# Substitutions in a minibinder against a cupredoxin domain-containing protein

## The starting design

The starting design was a 77-residue minibinder, modelled with its strands and adjoining loops resting against loops of a cupredoxin domain-containing protein from Actinomycetes. All structures and binding effects here were predicted, and experiments might show otherwise.

Target sequence: MTSAQAGGAGSASVSSTTITIADFAYGTPVTVVPGGTVTVINNDDVPHTVTSDGPGVFDVNIGPGDTVTFAAPTESGSYDFHCSYHPNMHGSLVVQGQ

Starting binder sequence: QNYYEKIIEEAKKSKTVEEAIEFFKSKGFEVEEYDHGSEEYNYRYFEAYDPEEGEVLGIVPFLDENGKIKRLKEANN

Predicted structure:
Amino acid sequence: MTSAQAGGAGSASVSSTTITIADFAYGTPVTVVPGGTVTVINNDDVPHTVTSDGPGVFDVNIGPGDTVTFAAPTESGSYDFHCSYHPNMHGSLVVQGQ
Amino acid sequence: QNYYEKIIEEAKKSKTVEEAIEFFKSKGFEVEEYDHGSEEYNYRYFEAYDPEEGEVLGIVPFLDENGKIKRLKEANN
């Protein structure tokens, strides 16, 4: 007997866990499962970071035109973040089960 | 509001980042520049704080190879 479990492999949509940076903005909050993979695409021609407002939770550097990934926090909650290079850039990552 | 939009449009006439910073200061803004740590990316970034309204403008001058402003934009606007 196997249950239909929604694992980490979702639908074919890559945007469900993707932060897309354009025009010095992170877009609307992305929702990810605890410990899930977050993809960051930097469409700007300058570098950006995704740096948690709370110290030491995550800090990811993304060069111009680059794509990187990082693991979401394992504790559910809302995690505000900013860019270390452009501190007026603000975003949020929602970590929740289900 | 047109106020910040007009200020930004006039700031675009600046030839150097120093001129742009002095322009914002002349309009009563408090300016702080943030270092992005690389000469390879030919732009500068500063924030102009309006103490009257409590607003912060992110200003992004992009430079040509001679260090002159070729384009200036407001971040996230």
């Amino acid at each position: 007997m196997t249950s239909a479990q929604a694992g980490g492999a979702g639908s074919a949509s890559v945007s469900s866990t993707t932060i897309t940076i354009a025009d010095f903005a992170y877009g609307t909050p992305v929702t990810v499962v605890p410990g899930g993979t977050v993809t960051v695409i930097n469409n700007d021609d300058v570098p950006h970071t995704v740096t948690s407002d709370g110290p030491g939770v995550f800090d990811v550097n993304i060069g111009p035109g680059d794509t990187v990934t990082f693991a979401a926090p394992t504790e559910s909650g809302s995690y505000d973040f900013h860019c270390s290079y452009h501190p007026n850039m603000h975003g949020s990552l929602v970590v929740q089960g289900q | 509001q047109n106020y910040y939009e007009k200020i930004i449009e006039e700031a675009k006439k600046s030839k150097t980042v120093e001129e742009a910073i002095e322009f914002f200061k002349s309009k009563g803004f408090e300016v702080e520049e943030y270092d992005h740590g690389s000469e390879e990316y030919n732009y500068r970034y500063f924030e102009a704080y309006d103490p009257e309204e409590g607003e912060v403008l992110g200003i992004v001058p992009f430079l040509d190879e001679n260090g002159k402003i070729k384009r200036l934009k407001e971040a996230n606007n």

The binder's Val60, Phe62 and Ala75 gathered around target Phe24, while its Tyr34, His36, Tyr43 and Tyr45 lined the target loop from Tyr85 to Pro87. Binder Tyr41 lay against target Pro47 and Pro64. Among the polar contacts, binder Glu47 and Val56 hydrogen-bonded to target Asn88, and binder Arg71 and Lys73 formed salt bridges with target Asp45 and Asp23, respectively. Each step modified the baseline, meaning the best design up to that point, and was compared with it.

## Step 1: Tyr45→Arg/Val60→Ile/Asn76→Arg

The Tyr45→Arg/Val60→Ile/Asn76→Arg variant was predicted to bind far more weakly than the starting design. Binder Tyr45 had rested on target His86 and Pro87, and Val60 on target Phe24, whereas Asn76 only grazed the surface. The variant could not be placed reliably. Trading an aromatic ring for a flexible, charged chain may have cost packing, but the three effects were not separable.

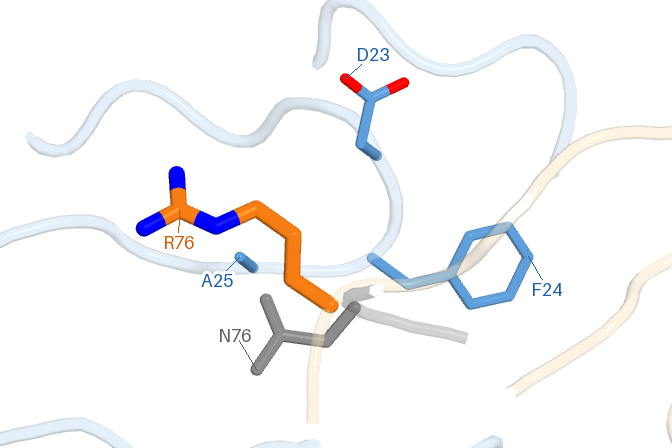
Asn76→Arg is shown with the old side chain in gray, the new one in orange, and target Asp23, Phe24 and Ala25 in blue. Each close-up shows one of several predicted models, with close polar atoms joined by dashes; a bond that most other predictions lack is treated as absent in the text.

## Step 2: Val60→Ala

Val60→Ala came out behind in the prediction. The valine, on the binder's third strand, had touched the ring of target Phe24, and no dependable binding arrangement emerged with alanine. A lone methyl group was probably too small to maintain that hydrophobic contact.

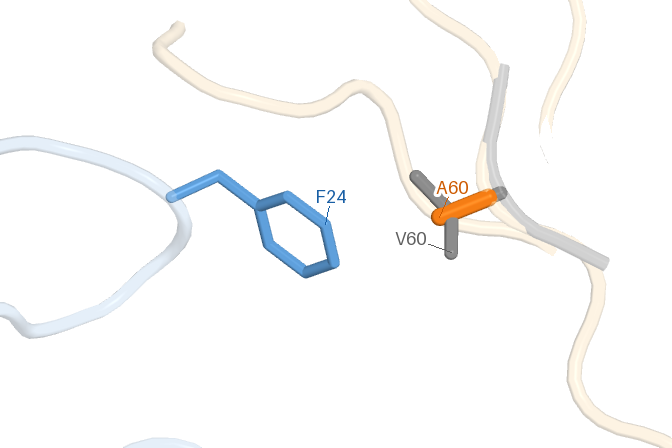
Val60→Ala appears beside target Phe24, with the variant overlaid on the baseline pose.

## Step 3: Phe62→Ser

Phe62→Ser gave a poorer predicted binder. From the third strand, the phenylalanine had spanned target Phe24 and Val46. The serine variant's position was uncertain, but a small polar side chain would plausibly leave both nonpolar residues less well covered.

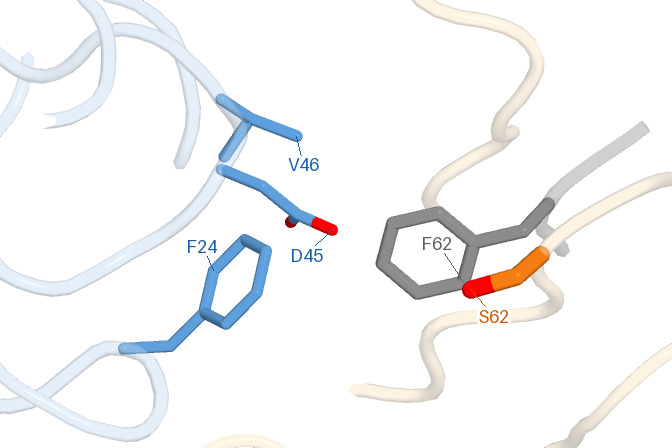
Phe62→Ser is drawn with target Phe24, Asp45 and Val46.

## Step 4: Tyr43→Leu/Tyr45→Phe/Ala75→Val

With Tyr43→Leu/Tyr45→Phe/Ala75→Val, the design was expected to be a weaker binder. Both second-strand tyrosines had contacted target His86, with Tyr43 also hydrogen-bonding to it, and the loop alanine had met target Phe24. The substitutions removed two hydroxyls and a ring while adding bulk in the loop. No trustworthy complex was obtained to suggest which mattered.

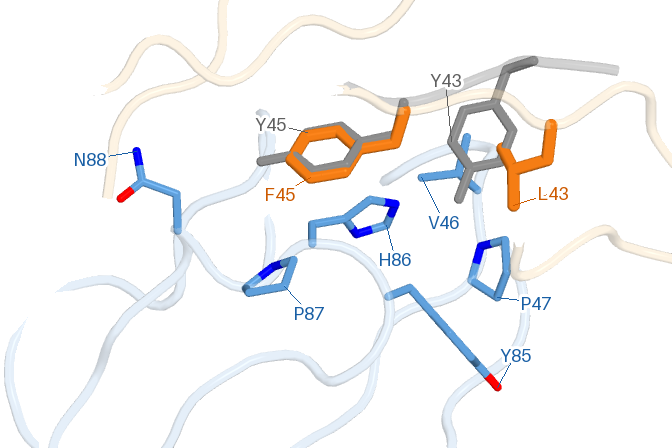
Tyr43→Leu/Tyr45→Phe is superimposed on the baseline pose near target Val46, His86, Pro87 and Asn88.

## Step 5: Tyr43→Trp/Glu47→Ala/Lys73→Arg

The prediction put Tyr43→Trp/Glu47→Ala/Lys73→Arg far behind the baseline. Each original residue had a polar partner: target His86 for Tyr43, the backbone of target Asn88 for Glu47, and target Asp23 for Lys73. Arginine preserved the charge, but alanine had no hydrogen-bonding side chain and tryptophan was bulkier than tyrosine. The variant's placement was unresolved, leaving the cause open.

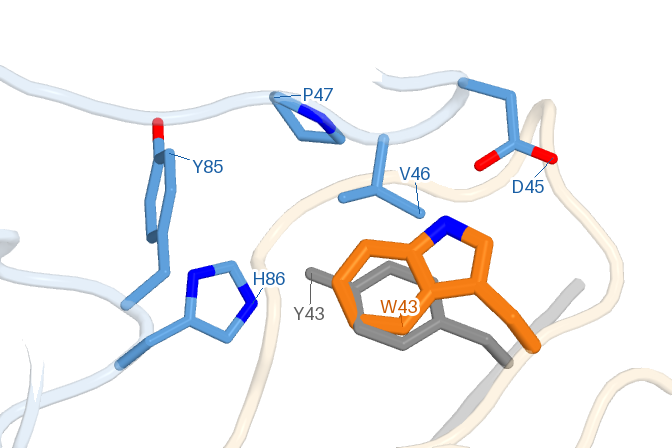
Tyr43→Trp is seen among target Asp45, Val46, Pro47, Tyr85 and His86.

## Step 6: Tyr43→Phe

On its own, Tyr43→Phe produced a much poorer predicted binder. The tyrosine had packed against target Val46 and His86 and hydrogen-bonded to the latter. No reliable pose was found with phenylalanine, which differs only by the missing hydroxyl, suggesting that this bond helped locate the binder.

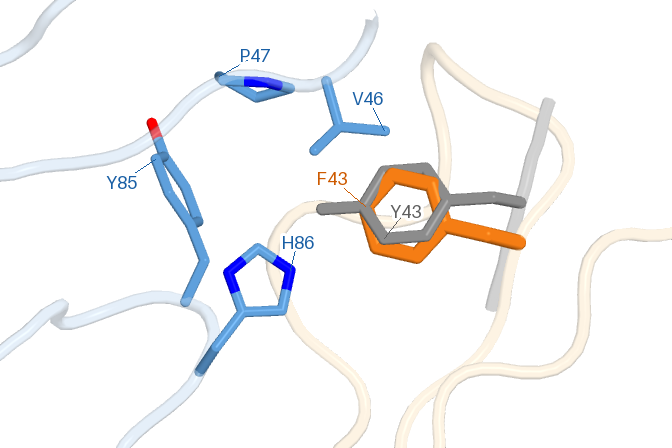
Tyr43→Phe is shown with target Val46, Pro47, Tyr85 and His86.

## Step 7: Phe62→Tyr

The Phe62→Tyr variant was predicted to bind more tightly and became the baseline. Where phenylalanine had touched target Phe24 and Val46, tyrosine lay against target Asp45 and Val46 and hydrogen-bonded to the aspartate. It probably suited this mixed surface by offering a donor to the carboxylate while keeping the ring that serine had lacked.

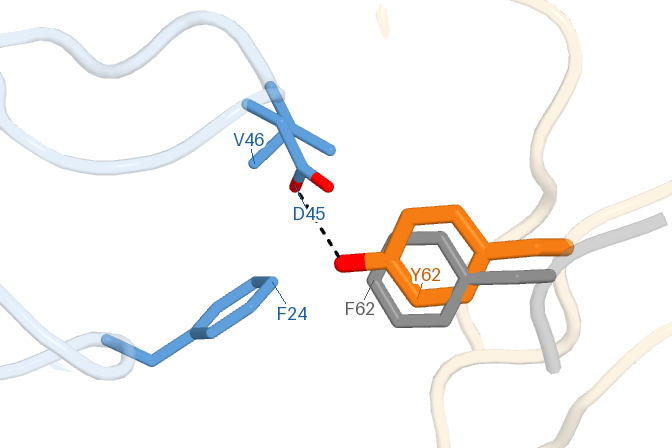
Phe62→Tyr appears alongside target Phe24, Asp45 and Val46.

## Step 8: Tyr43→Phe

Repeated with Tyr62 in place, Tyr43→Phe came out behind in the prediction. The ring lost target Pro47 and His86, including the hydrogen bond, and settled against target Phe24, Asp44, Asp45 and Val46. The binder shifted, and its Tyr62 switched hydrogen-bond partners from target Asp45 to Asp23. This again suggested an anchoring role for the Tyr43 hydroxyl.

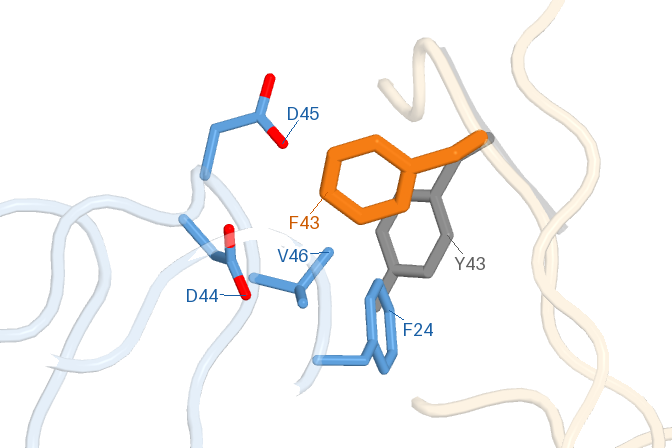
Tyr43→Phe is drawn near target Phe24, Asp44, Asp45 and Val46, with the earlier binder overlaid on the new pose.

## Step 9: Tyr43→Arg/Glu47→Asn/Ala75→Leu

Tyr43→Arg/Glu47→Asn/Ala75→Leu was expected to make a much weaker binder. In a shifted pose, Arg43 formed a salt bridge with target Asp45, while binder Tyr62 lost its bond to that residue and binder His36 took over the bond to target His86. The shorter Asn47 only brushed target Pro87 and Asn88, without the former hydrogen bond, and Leu75 stayed on target Phe24. The new polar contacts apparently did not make up for those lost.

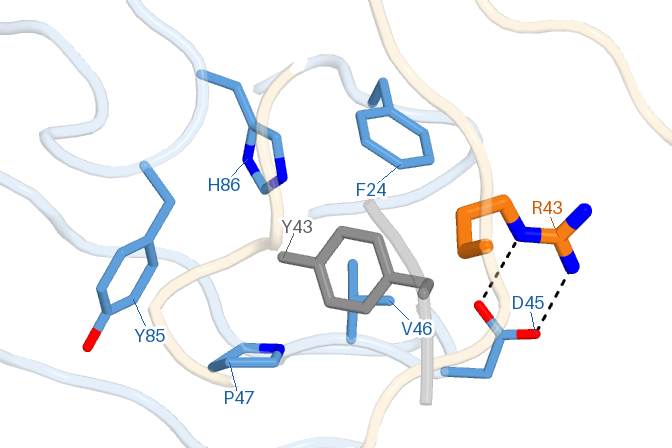
Tyr43→Arg is pictured with target residues including Phe24, Asp45, Val46 and His86.

## Step 10: Tyr43→Leu

Tyr43→Leu left the design far behind in the prediction. Leucine touched target Phe24 and Val46 but gave up target Pro47 and His86. The binder moved, and its Tyr62 came away from target Asp45 and Val46. Hydrophobic bulk alone seemed insufficient at this position.

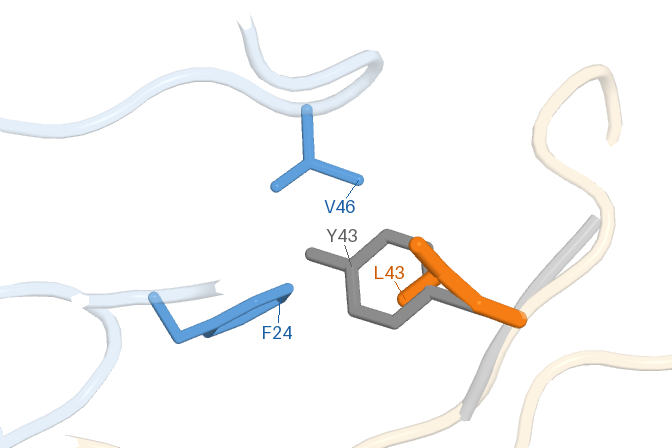
Tyr43→Leu is shown by target Phe24 and Val46, with the earlier binder superimposed on the new pose.

## Step 11: Tyr41→Ile

The Tyr41→Ile variant was predicted to bind much more weakly. The loop tyrosine had covered target Pro47 and Pro64, whereas isoleucine met target Asp45 instead. The binder also lost the contacts of His36 with target Tyr85 and of Tyr43 with target Pro47, along with its Arg71 salt bridge. Aromatic rings stack well on proline, and a shorter, branched side chain probably could not reproduce that fit.

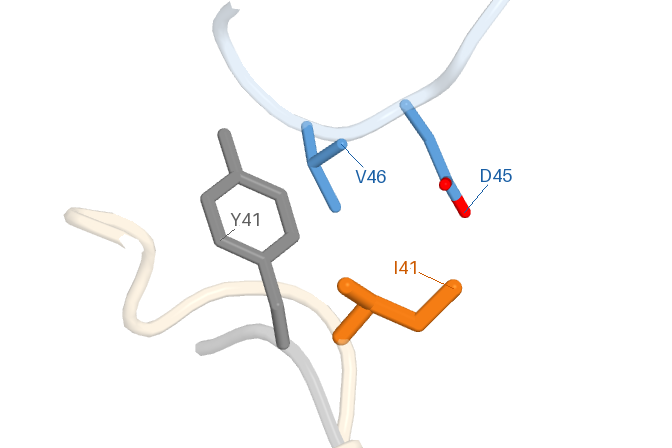
Tyr41→Ile appears with target Asp45 and Val46, the earlier binder having been aligned to the new pose.

## Step 12: Tyr41→Glu/Lys73→Glu/Asn77→Asp

A far poorer predicted binder resulted from Tyr41→Glu/Lys73→Glu/Asn77→Asp. These substitutions removed the ring on the target prolines and reversed the charge facing target Asp23; binder Asn77 had made no consistent contact. The variant had no convincing placement. Repulsion from the target's aspartates and lost packing were both plausible causes.

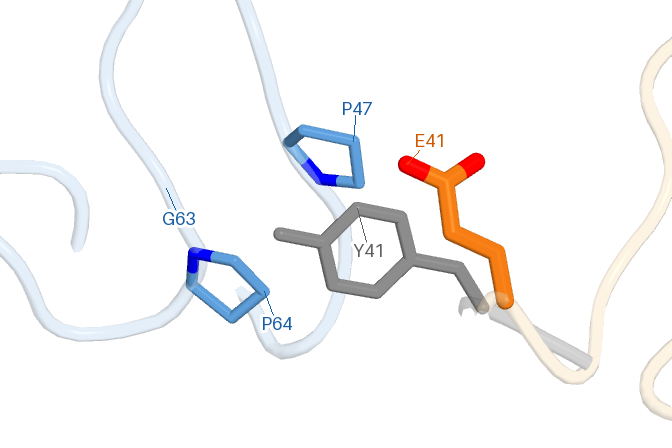
Tyr41→Glu is overlaid on the baseline pose beside target Pro47, Gly63 and Pro64.

## Step 13: Asp35→Leu/Glu47→Val/Asn76→Asp

Asp35→Leu/Glu47→Val/Asn76→Asp fell far behind in the prediction. Binder Asp35 had lacked a steady partner, Glu47 had bonded to the backbone of target Asn88, and Asn76 had shared a main-chain hydrogen bond with target Asp23. Valine could not replace the glutamate's bond, and Asp76 may have been repelled by the nearby target aspartate. The complex was too uncertain to confirm either explanation.

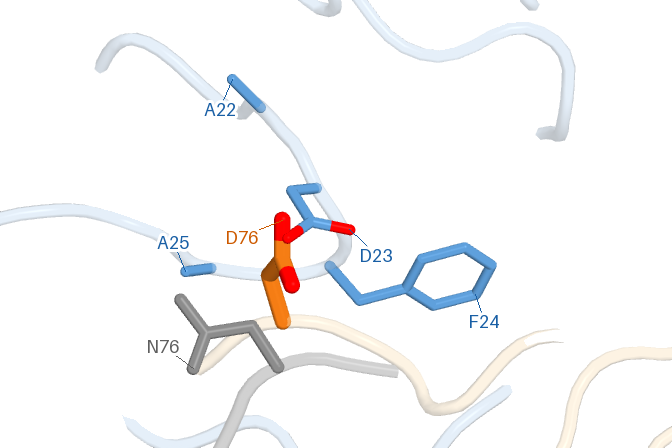
Asn76→Asp is placed on the baseline pose near target Ala22, Asp23, Phe24 and Ala25.

## Step 14: Gly37→Tyr

With Gly37→Tyr, the design was expected to be a much weaker binder. The loop glycine had made no lasting contact. Tyrosine reached target Pro47, but binder Tyr43 lost that same proline and Lys73 lost its salt bridge to target Asp23. In this setting, the added ring may have disturbed more than it contributed.

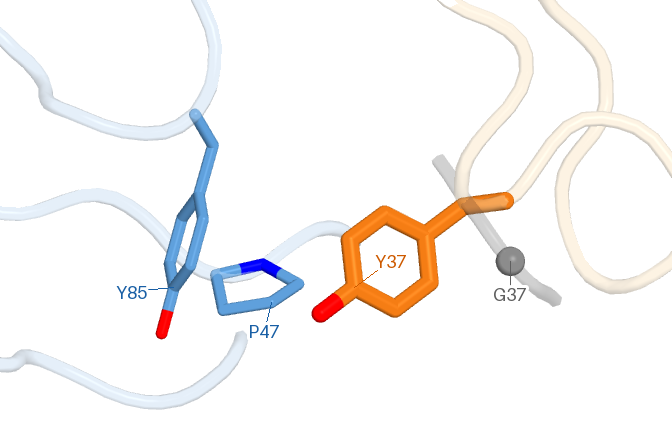
Gly37→Tyr is seen with target Pro47 and Tyr85, with the earlier binder fitted onto the new pose.

## Step 15: His36→Leu/Gly37→Tyr/Pro61→Ala

The His36→Leu/Gly37→Tyr/Pro61→Ala variant was predicted to bind far more tightly and replaced the baseline. Leu36 kept the histidine's contact with target Tyr85, and Tyr37 now lay against both target Pro47 and Tyr85. Binder position 61 had no steady contact before or after. As the pose shifted, Tyr41 gained target Val46, and Tyr43 and Tyr45 gained target Phe24, although Tyr43 left target Pro47 and Tyr62 left target Asp45.

Because Tyr37 alone had been unfavorable, the gain depended on one or both accompanying substitutions. Leucine may have helped seat the new ring, or removing proline may have relaxed the third strand, but neither was tested separately.

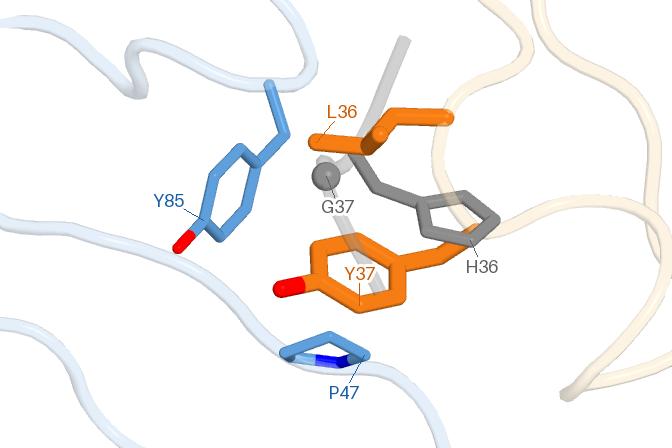
His36→Leu/Gly37→Tyr is drawn with target Pro47 and Tyr85.

## Step 16: Tyr41→Pro

Tyr41→Pro yielded a much poorer predicted binder than the new baseline. Tyrosine had covered target Val46, Pro47 and Pro64, but proline made no persistent contact. Binder Leu36 and Tyr37 also lost their packing, although Asp35 gained a hydrogen bond to target His86. Besides removing the aromatic ring, proline's constrained backbone may have reshaped the loop.

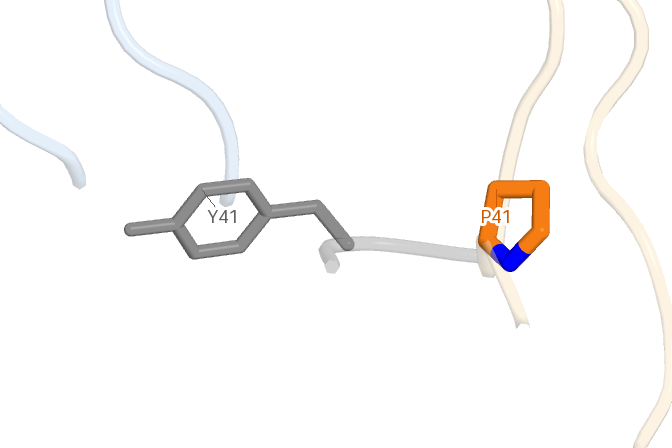
Tyr41→Pro is shown with the earlier binder overlaid on the new pose and no target residue near enough to draw.

## Step 17: Tyr41→Asp/Val56→Leu/Val60→Ile

The design carrying Tyr41→Asp/Val56→Leu/Val60→Ile was predicted to bind far more weakly. Aspartate replaced the ring facing the target prolines, and larger side chains replaced the valines at target Asn88 and Phe24. No clear binding mode emerged. The result was consistent with the other losses of binder Tyr41, though crowding at either valine site could have contributed.

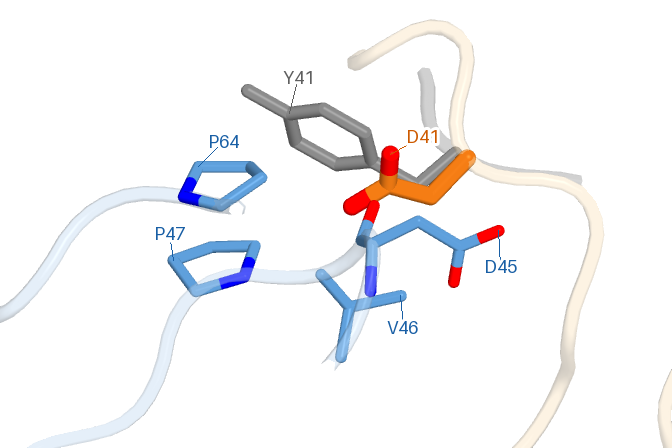
Tyr41→Asp is superimposed on the baseline pose with target Asp45, Val46, Pro47 and Pro64.

## Step 18: Tyr34→Met

Tyr34→Met came out behind the baseline in the prediction. Both side chains reached target Pro87 from the first strand. Elsewhere, binder Tyr45 and Glu47 lost packing against target Phe24 and Asn88, respectively, while Tyr41 gained target Asp45. A flexible methionine may have braced the interface less well, but the local contact did not explain the difference.

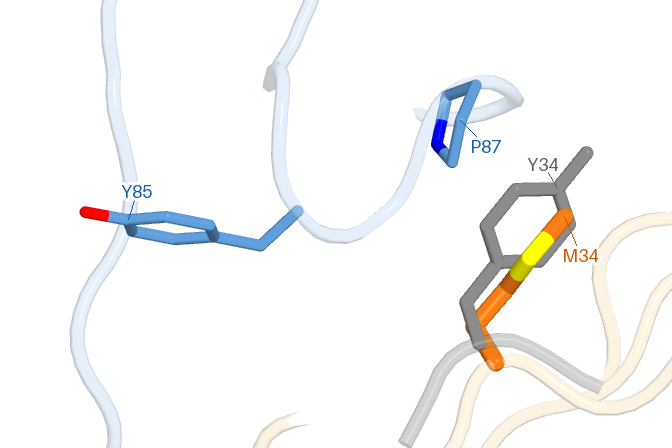
Tyr34→Met appears next to target Tyr85 and Pro87.

## The final design

The best design came from step 15 and carried His36→Leu/Gly37→Tyr/Pro61→Ala/Phe62→Tyr. It was expected to be a much stronger binder than the starting design, and its interface was modelled with confidence.

Final binder sequence: QNYYEKIIEEAKKSKTVEEAIEFFKSKGFEVEEYDLYSEEYNYRYFEAYDPEEGEVLGIVAYLDENGKIKRLKEANN

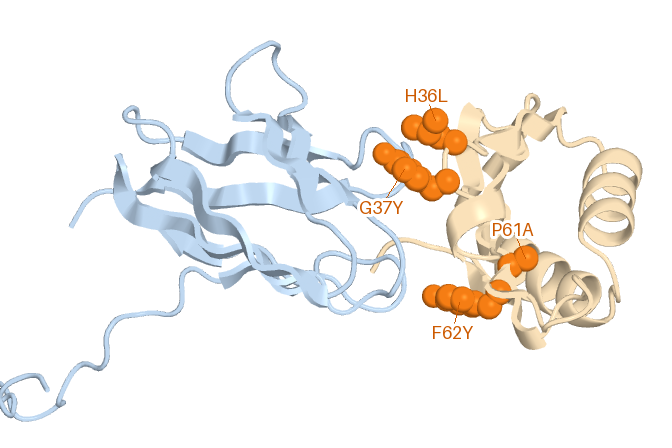
The whole final complex is shown with the target in pale blue, the binder in pale orange and the substituted side chains as orange spheres.

## What this target wants from a binder

The predictions favored a tyrosine-rich face across the target's loops. The clearest preferences were for binder Tyr43, hydrogen-bonded to target His86, and Tyr41, spread over target Val46, Pro47 and Pro64; every variant replacing either fell behind. Tyrosine was also preferred at binder position 34, against target Pro87, and at position 62, which finally touched target Phe24 and bonded to target Asp23. Binder Val60 added nonpolar cover for target Phe24. Leu36 and Tyr37, against target Tyr85, were favored as a set with Ala61.

Around this core, binder Arg71 and Lys73 paired with target Asp23, Glu47 and the Val56 backbone bonded to target Asn88, and Asn76 bonded to the backbones of target Phe24 and His90. Binder Tyr45 joined packing with another bond to target Asn88. These positions were never varied alone, so their individual needs remained less certain. Overall, the predictions argued against shrinking the residues over target Phe24, removing the Tyr43 hydroxyl, introducing Tyr37 by itself and, more tentatively, placing acidic side chains near the target's aspartates.